Side-chain substitutions in a minibinder for a DUF1249 protein

The binder covers a surface of a DUF1249 domain-containing protein from a Gammaproteobacteria bacterium, where a helix lies beside several strands and their loops. The 73-residue binder meets this surface with its first and third helices. All structures and binding effects here are computed estimates, and none has been checked by experiment.

Target sequence: MQSNYQFKLLNFNHLMQLYETNYCMIIRLLREKSMNKKPTSIKFSNHTLHYEPVSESKYTSIFKLYYKYWNDSSCNGEYHIKPHLIFTLYKDAKILDVQSLSQHQKFEDSINNKIKINLSIFKWLKSIISKPYIFQ

Starting binder sequence: MSELTQREAQLLYTMMRAHRAVSLGEPLSMSREQLEQFYRDSAAEAEADGTPRARRVVRKARRLYEGIMEALA

Structure prediction before any mutation:
């Protein structure tokens, strides 16, 4: 296996592949719901993934995907939302990109940083799309 | 990654960022004229490169650019 060599070759070709593959996986995950302008829950056997549309236009869907966790350690209890990500689905170019919203400053626009977060999303999407789920 | 590949990546990333900003109704990071000039220059360079990667980048960047211009019209 050439894993170290593949890290040295993590570059724009790999980012393009990630954008395109993540597009295909998000389309599989959301089926027709990316055209729905309403919040939706995706129910898996042991957890729920929340879909929250942010913007919908002819060429672009912008949305959040996250889990909610109940935290009883606070005085009133509260939900914590994780991860803090926003997804941009470029329907015209057939690519998906992701940005973190949880930082005081956005990630730098370096290609390497984009590869890191989009690779994490690829692994996550691949893990969850193989499992049975229903929309609510 | 070569300098040409880096410039091709910057072309695509710049179009994606502008496309997203327009979709959100947010201001562009550069003027419309600057964006048009950047696109023309960068796309011409990528087409002159002529590799399958460059052609793929130009095709995606062109679709994004057209979406931006339609939204700004």
């Amino acid at each position: 296996m050439q894993s170290n060599y593949q890290f040295k070759l993590l570059n724009f070709n790999h980012l393009m592949q990630l954008y395109e593959t993540n597009y295909c996986m998000i389309i599989r995950l959301l089926r027709e719901k990316s055209m729905n302008k309403k919040p939706t829950s995706i129910k898996f056997s042991n957890h729920t993934l929340h879909y929250e549309p942010v913007s919908e236009s002819k060429y672009t869907s912008i949305f959040k995907l996250y889990y909610k966790y109940w935290n009883d350690s606070s005085c009133n209890g509260e939900y914590h939302i994780k991860p803090h990500l926003i997804f941009t689905l470029y329907k015209d170019a057939k690519i998906l990109d992701v940005q973190s919203l949880s930082q005081h400053q956005k990630f730098e626009d370096s290609i390497n940083n984009k590869i890191k977060i989009n690779l994490s999303i690829f692994k996550w999407l691949k893990s969850i799309i193989s499992k049975p789920y229903i929309f609510q | 990654m070569s300098e040409l590949t880096q410039r091709e990546a910057q072309l695509l990333y710049t179009m994606m960022r502008a496309h997203r900003a327009v979709s959100l109704g947010e201001p562009l990071s550069m003027s419309r004229e600057q964006l048009e000039q950047f696109y023309r220059d960068s796309a011409a360079e990528a087409e002159a490169d002529g590799t399958p990667r460059a052609r793929r980048v130009v095709r995606k960047a062109r679709r994004l650019y057209e979406g931006i211009m339609e939204a700004l019209a």

Each design makes one substitution in the binder and is compared with the working design, meaning the best so far, which at first is the starting binder.

1. Q: Is the target predicted to be bound less tightly after R20H? A: Yes, far less tightly. Binder R20, on helix 1, hydrogen-bonds to target T88 and Q99. Histidine keeps the Q99 bond and reaches target Q105 and F107, but loses T88. The binder shifts, and its M16 loses a backbone hydrogen bond to target Y90. Arginine's reach may help hold the helix in place.

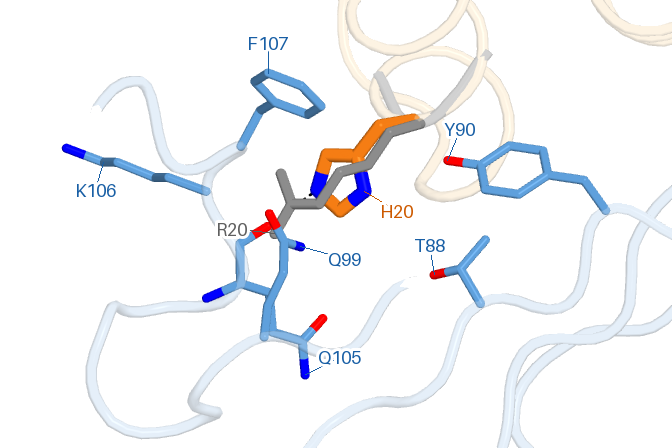
R20H near target T88, Q99, Q105 and F107, with the old binder overlaid on the new pose, the old side chain gray, the new orange and target residues blue. These views use one predicted model apiece and draw its polar contacts as dashes; only those that persist from model to model count as bonds in the text.

2. Q: What would you expect if T5K were applied to the binder? A: Expect roughly unchanged binding. Early in helix 1, threonine rests against target F12, whereas lysine only grazes target N13. The threonine contact seems dispensable.

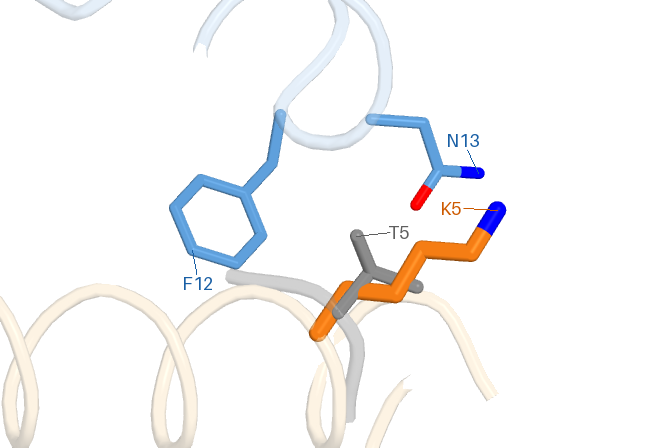
T5K beside target F12 and N13.

3. Q: Does K60N leave predicted binding intact? A: No, it impairs it severely. From helix 3, lysine lies against target M16, E20, A93 and I95, forms a salt bridge with E20 and hydrogen-bonds to the A93 backbone. Short, neutral asparagine keeps only a hydrogen bond to E20. Binder R59 picks up a salt bridge to E20, but apparently cannot replace all that lysine does.

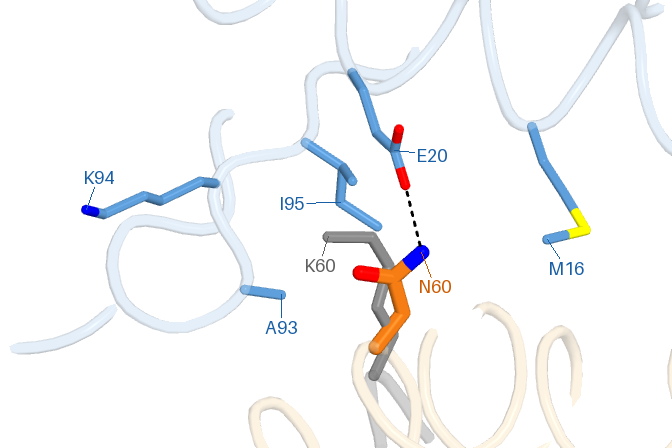
K60N with target M16, E20, A93 and I95.

4. Q: Quick check on T5E: predicted gain, loss or wash? A: Gain. Threonine's contact with target F12 gives way to a glutamate that just brushes target N11 and F12. These faint contacts do not explain the improvement. T5E is carried forward in the working design.

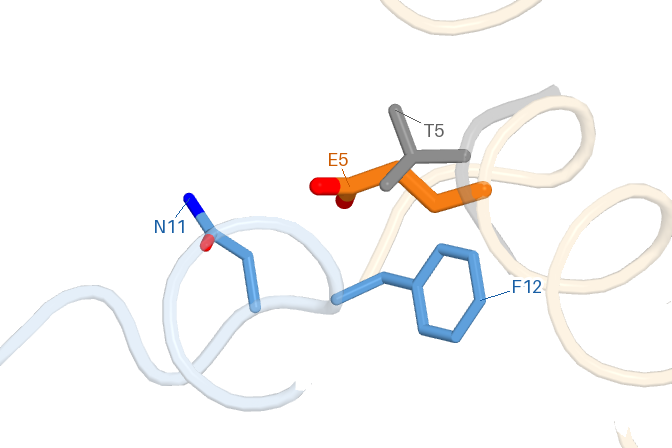
T5E beside target N11 and F12.

5. Q: Is the R63M variant predicted to bind less or more avidly than the working design? A: About equally avidly. On helix 3, arginine touches target D92, and methionine touches neighboring A93 instead. Arginine makes no salt bridge here, which may be why its charge is expendable. The working design keeps R63.

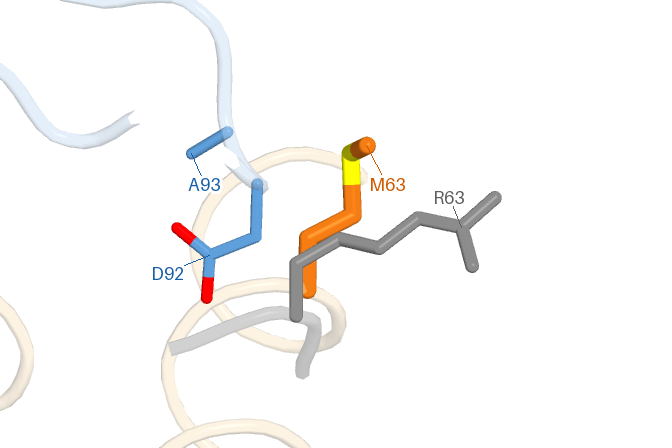
R63M near target D92 and A93.

6. Q: Would the E5L variant be expected to bind better or worse? A: Far worse. Leucine contacts target K8 and F12, where glutamate only skims N11 and F12. Binder M1 also trades target I111 for Y5, and binder R53 gains target L9. The rearrangement may be costly, or this position may prefer the polarity that threonine, lysine and glutamate share.

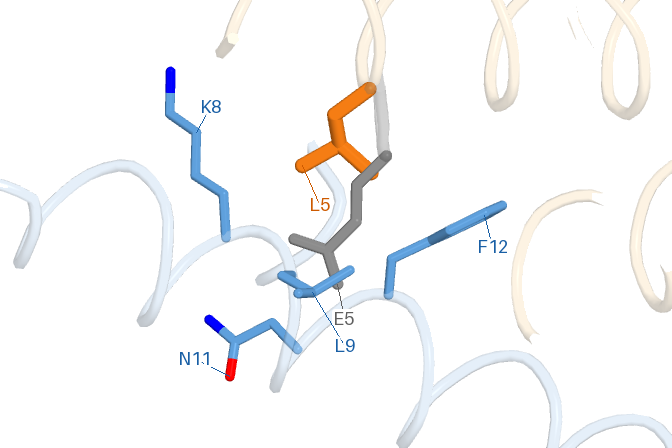
E5L among target K8, L9, N11 and F12.

7. Q: Is the target predicted to be held less tightly after M16S? A: Yes, much less tightly. Binder M16, on helix 1, nestles among target Y19, Y90, I95 and D97, with a backbone hydrogen bond to Y90. The serine variant has no reliable modeled placement, so its contacts are unknown. A small polar side chain probably leaves this largely hydrophobic site unfilled.

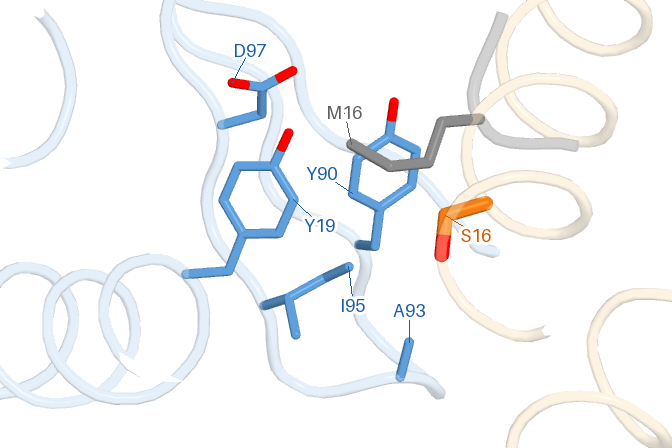
M16S with target Y19, Y90, I95 and D97.

8. Q: What would you expect from R63K? A: Expect much the same binding. Lysine keeps the positive charge but, like methionine, exchanges target D92 for A93. The position appears to accept long side chains, charged or not. R63 stays.

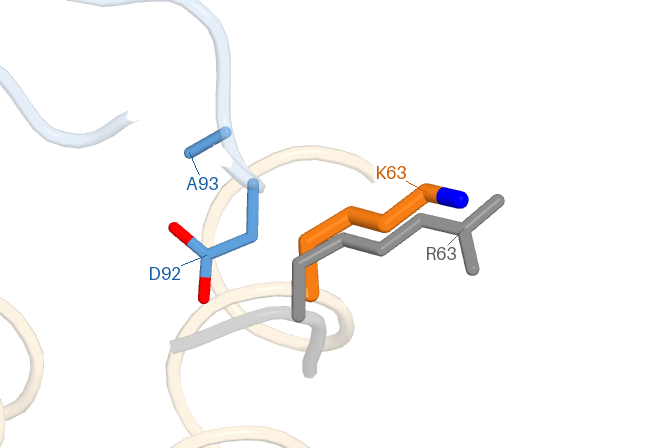
R63K near target D92 and A93.

9. Q: Does predicted binding survive L64Q intact? A: No, it falls sharply. This helix 3 leucine sits against target Y90 and A93, while glutamine retains only Y90. Binder H19 loses its hydrogen bond to target D92, and binder R20 bonds to target Q99 in place of T88. A polar amide seems to suit this nonpolar patch poorly, unsettling nearby contacts.

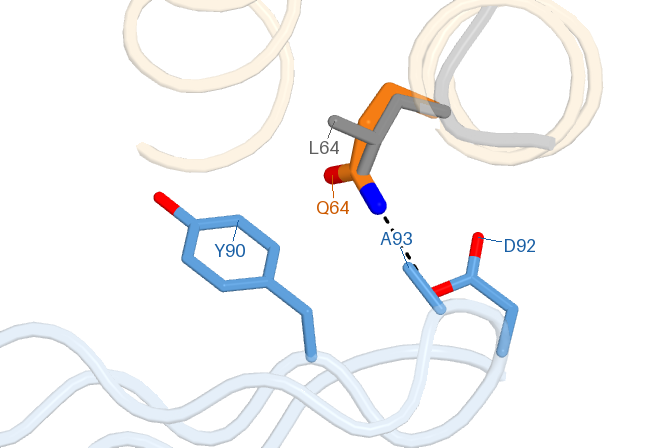
L64Q with target Y90, D92 and A93.

10. Q: A quick look at L24R: gain, loss or wash in the prediction? A: Wash. Arginine preserves this helix 1 leucine's contact with target I62, plausibly through its hydrocarbon stem. Binder R20 also reaches I62, while binder S23 loses its backbone hydrogen bond to target S55. The working design keeps L24.

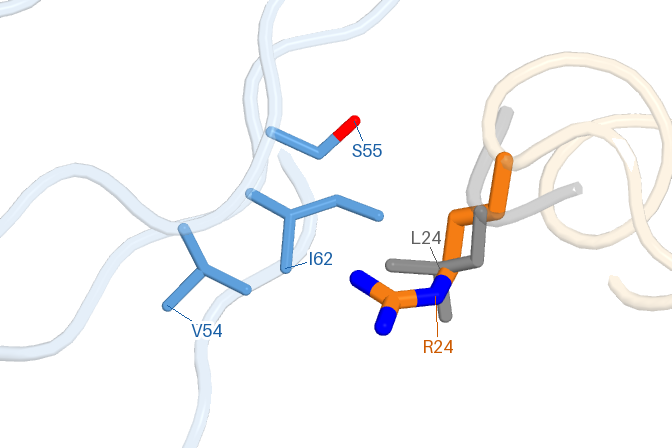
L24R beside target S55 and I62.

11. Q: Should we expect the S23N variant to bind less or more avidly? A: About equally avidly. Serine, on helix 1, has a backbone hydrogen bond to target S55 and leans on target T60. Asparagine stays against T60 and bonds to target S57 and T60 instead. One polar arrangement seems as good as the other, and S23 stays.

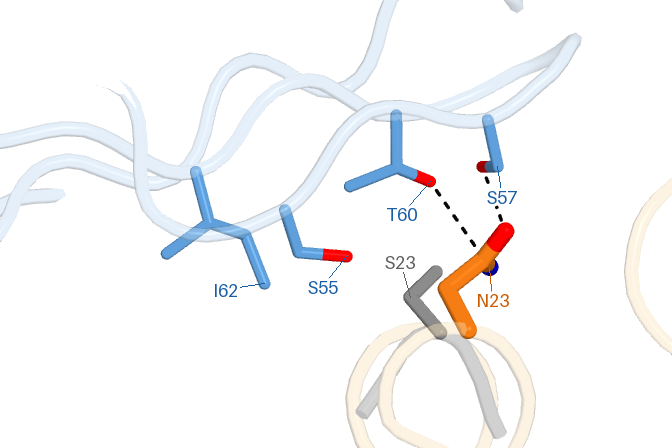
S23N with target S55, S57 and T60.

12. Q: Would the L24F variant be predicted to bind better or worse than the working design? A: Worse. Phenylalanine keeps leucine's contact with target I62 and adds target S55, so lost contacts are not the explanation. A rigid ring may fit these strands less comfortably than leucine or flexible arginine.

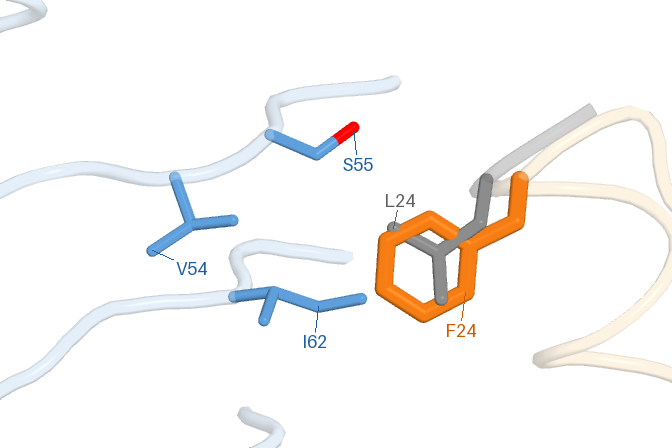
L24F beside target V54, S55 and I62.

13. Q: Will modeled binding be less tight after M16V? A: Yes, far less tight. Valine hardly reaches target Y19, Y90 and I95, which methionine presses against. The binder shifts, and its L12 and Y13 lose target F12 and L15, respectively. Taken with serine, this suggests that the site needs length, and that being nonpolar is insufficient.

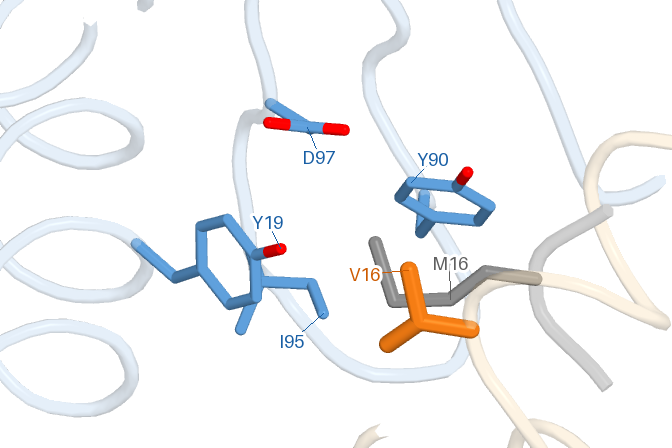
M16V with target Y19, Y90, I95 and D97.

14. Q: What would you expect if R56K were introduced? A: Expect little change in binding. On helix 3, both arginine and lysine lie against target M16 and form a salt bridge with target E20. Either long, positive side chain apparently serves. R56 stays.

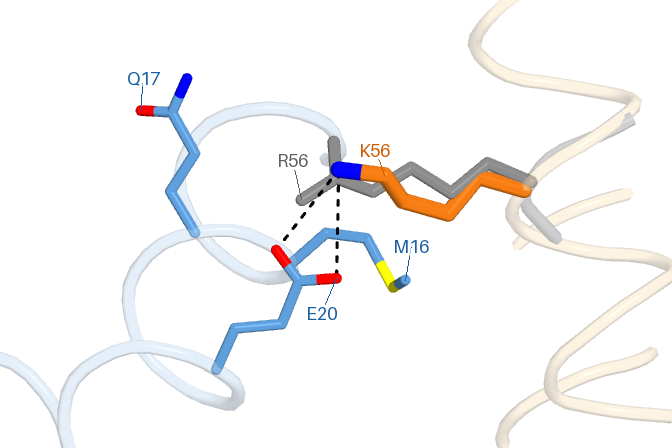
R56K near target M16 and E20.

15. Q: Does R20M leave modeled binding intact? A: No, it weakens it greatly. In the working design, arginine rests on target T88 and hydrogen-bonds to it. Methionine cannot supply that bond and makes only glancing contact with target I62, T88, Y90 and Q99. Together with histidine, it suggests a need for both reach and a hydrogen-bonding tip.

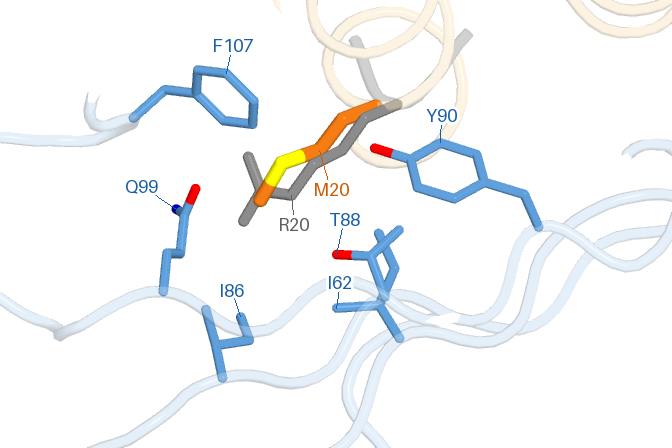
R20M among target I62, T88, Y90 and Q99.

16. Q: Quick check on H19Q: is the prediction a gain, loss or wash? A: Gain. This helix 1 histidine contacts target Y59, T60, Y90 and D92, hydrogen-bonding to T60 and D92. Glutamine gives up D92 but keeps both tyrosines and the T60 bond, while binder E5 and R53 settle against target F12. Its flexibility may allow better seating, though the contacts leave the cause uncertain. H19Q joins the working design.

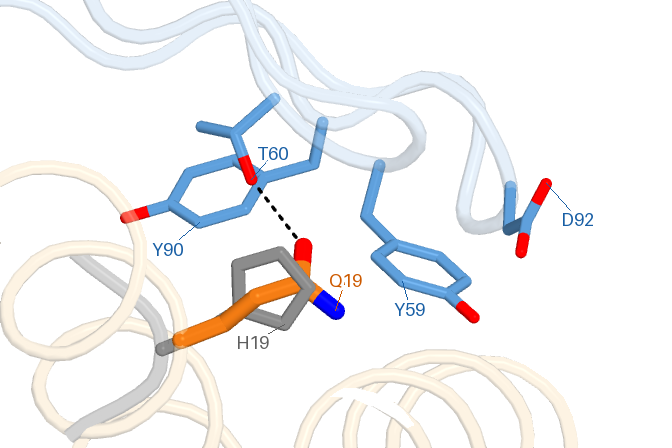
H19Q with target Y59, T60, Y90 and D92.

The best design overall carries T5E and H19Q and is predicted to bind far better than the starting binder, with a confidently modeled interface.

Final binder sequence: MSELEQREAQLLYTMMRAQRAVSLGEPLSMSREQLEQFYRDSAAEAEADGTPRARRVVRKARRLYEGIMEALA

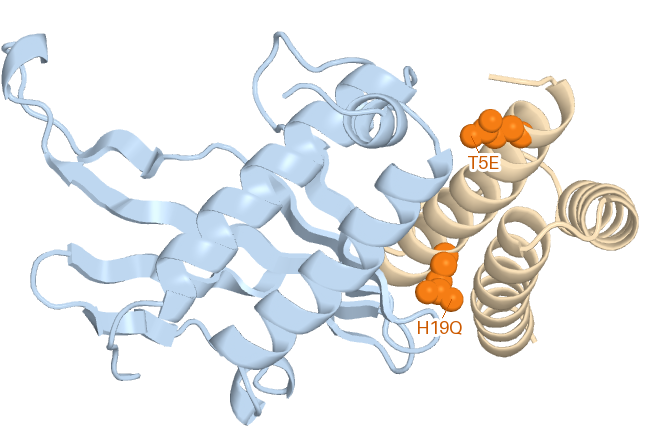
The whole final complex, with the target pale blue, the binder pale orange and the T5E and H19Q side chains as orange spheres.

What does this target want from a binder? The predictions favor keeping four positions that appear to carry the interface. Binder M16 supplies a long nonpolar chain among target Y19, Y90 and I95, and binder L64 covers target Y90 and A93. Binder R20 reaches target T88 with a hydrogen bond, while binder K60 spans target E20 and A93 with a long, positive side chain. Around these, the predictions favor glutamate at binder position 5 and glutamine at 19.

There is more freedom at binder positions 23 (serine or asparagine), 24 (leucine or arginine), 56 (arginine or lysine) and 63 (arginine, lysine or methionine). The predictions argue against short side chains at binder positions 16 and 60, histidine or methionine at 20, glutamine at 64, leucine at 5 and phenylalanine at 24, even though the last two add contacts.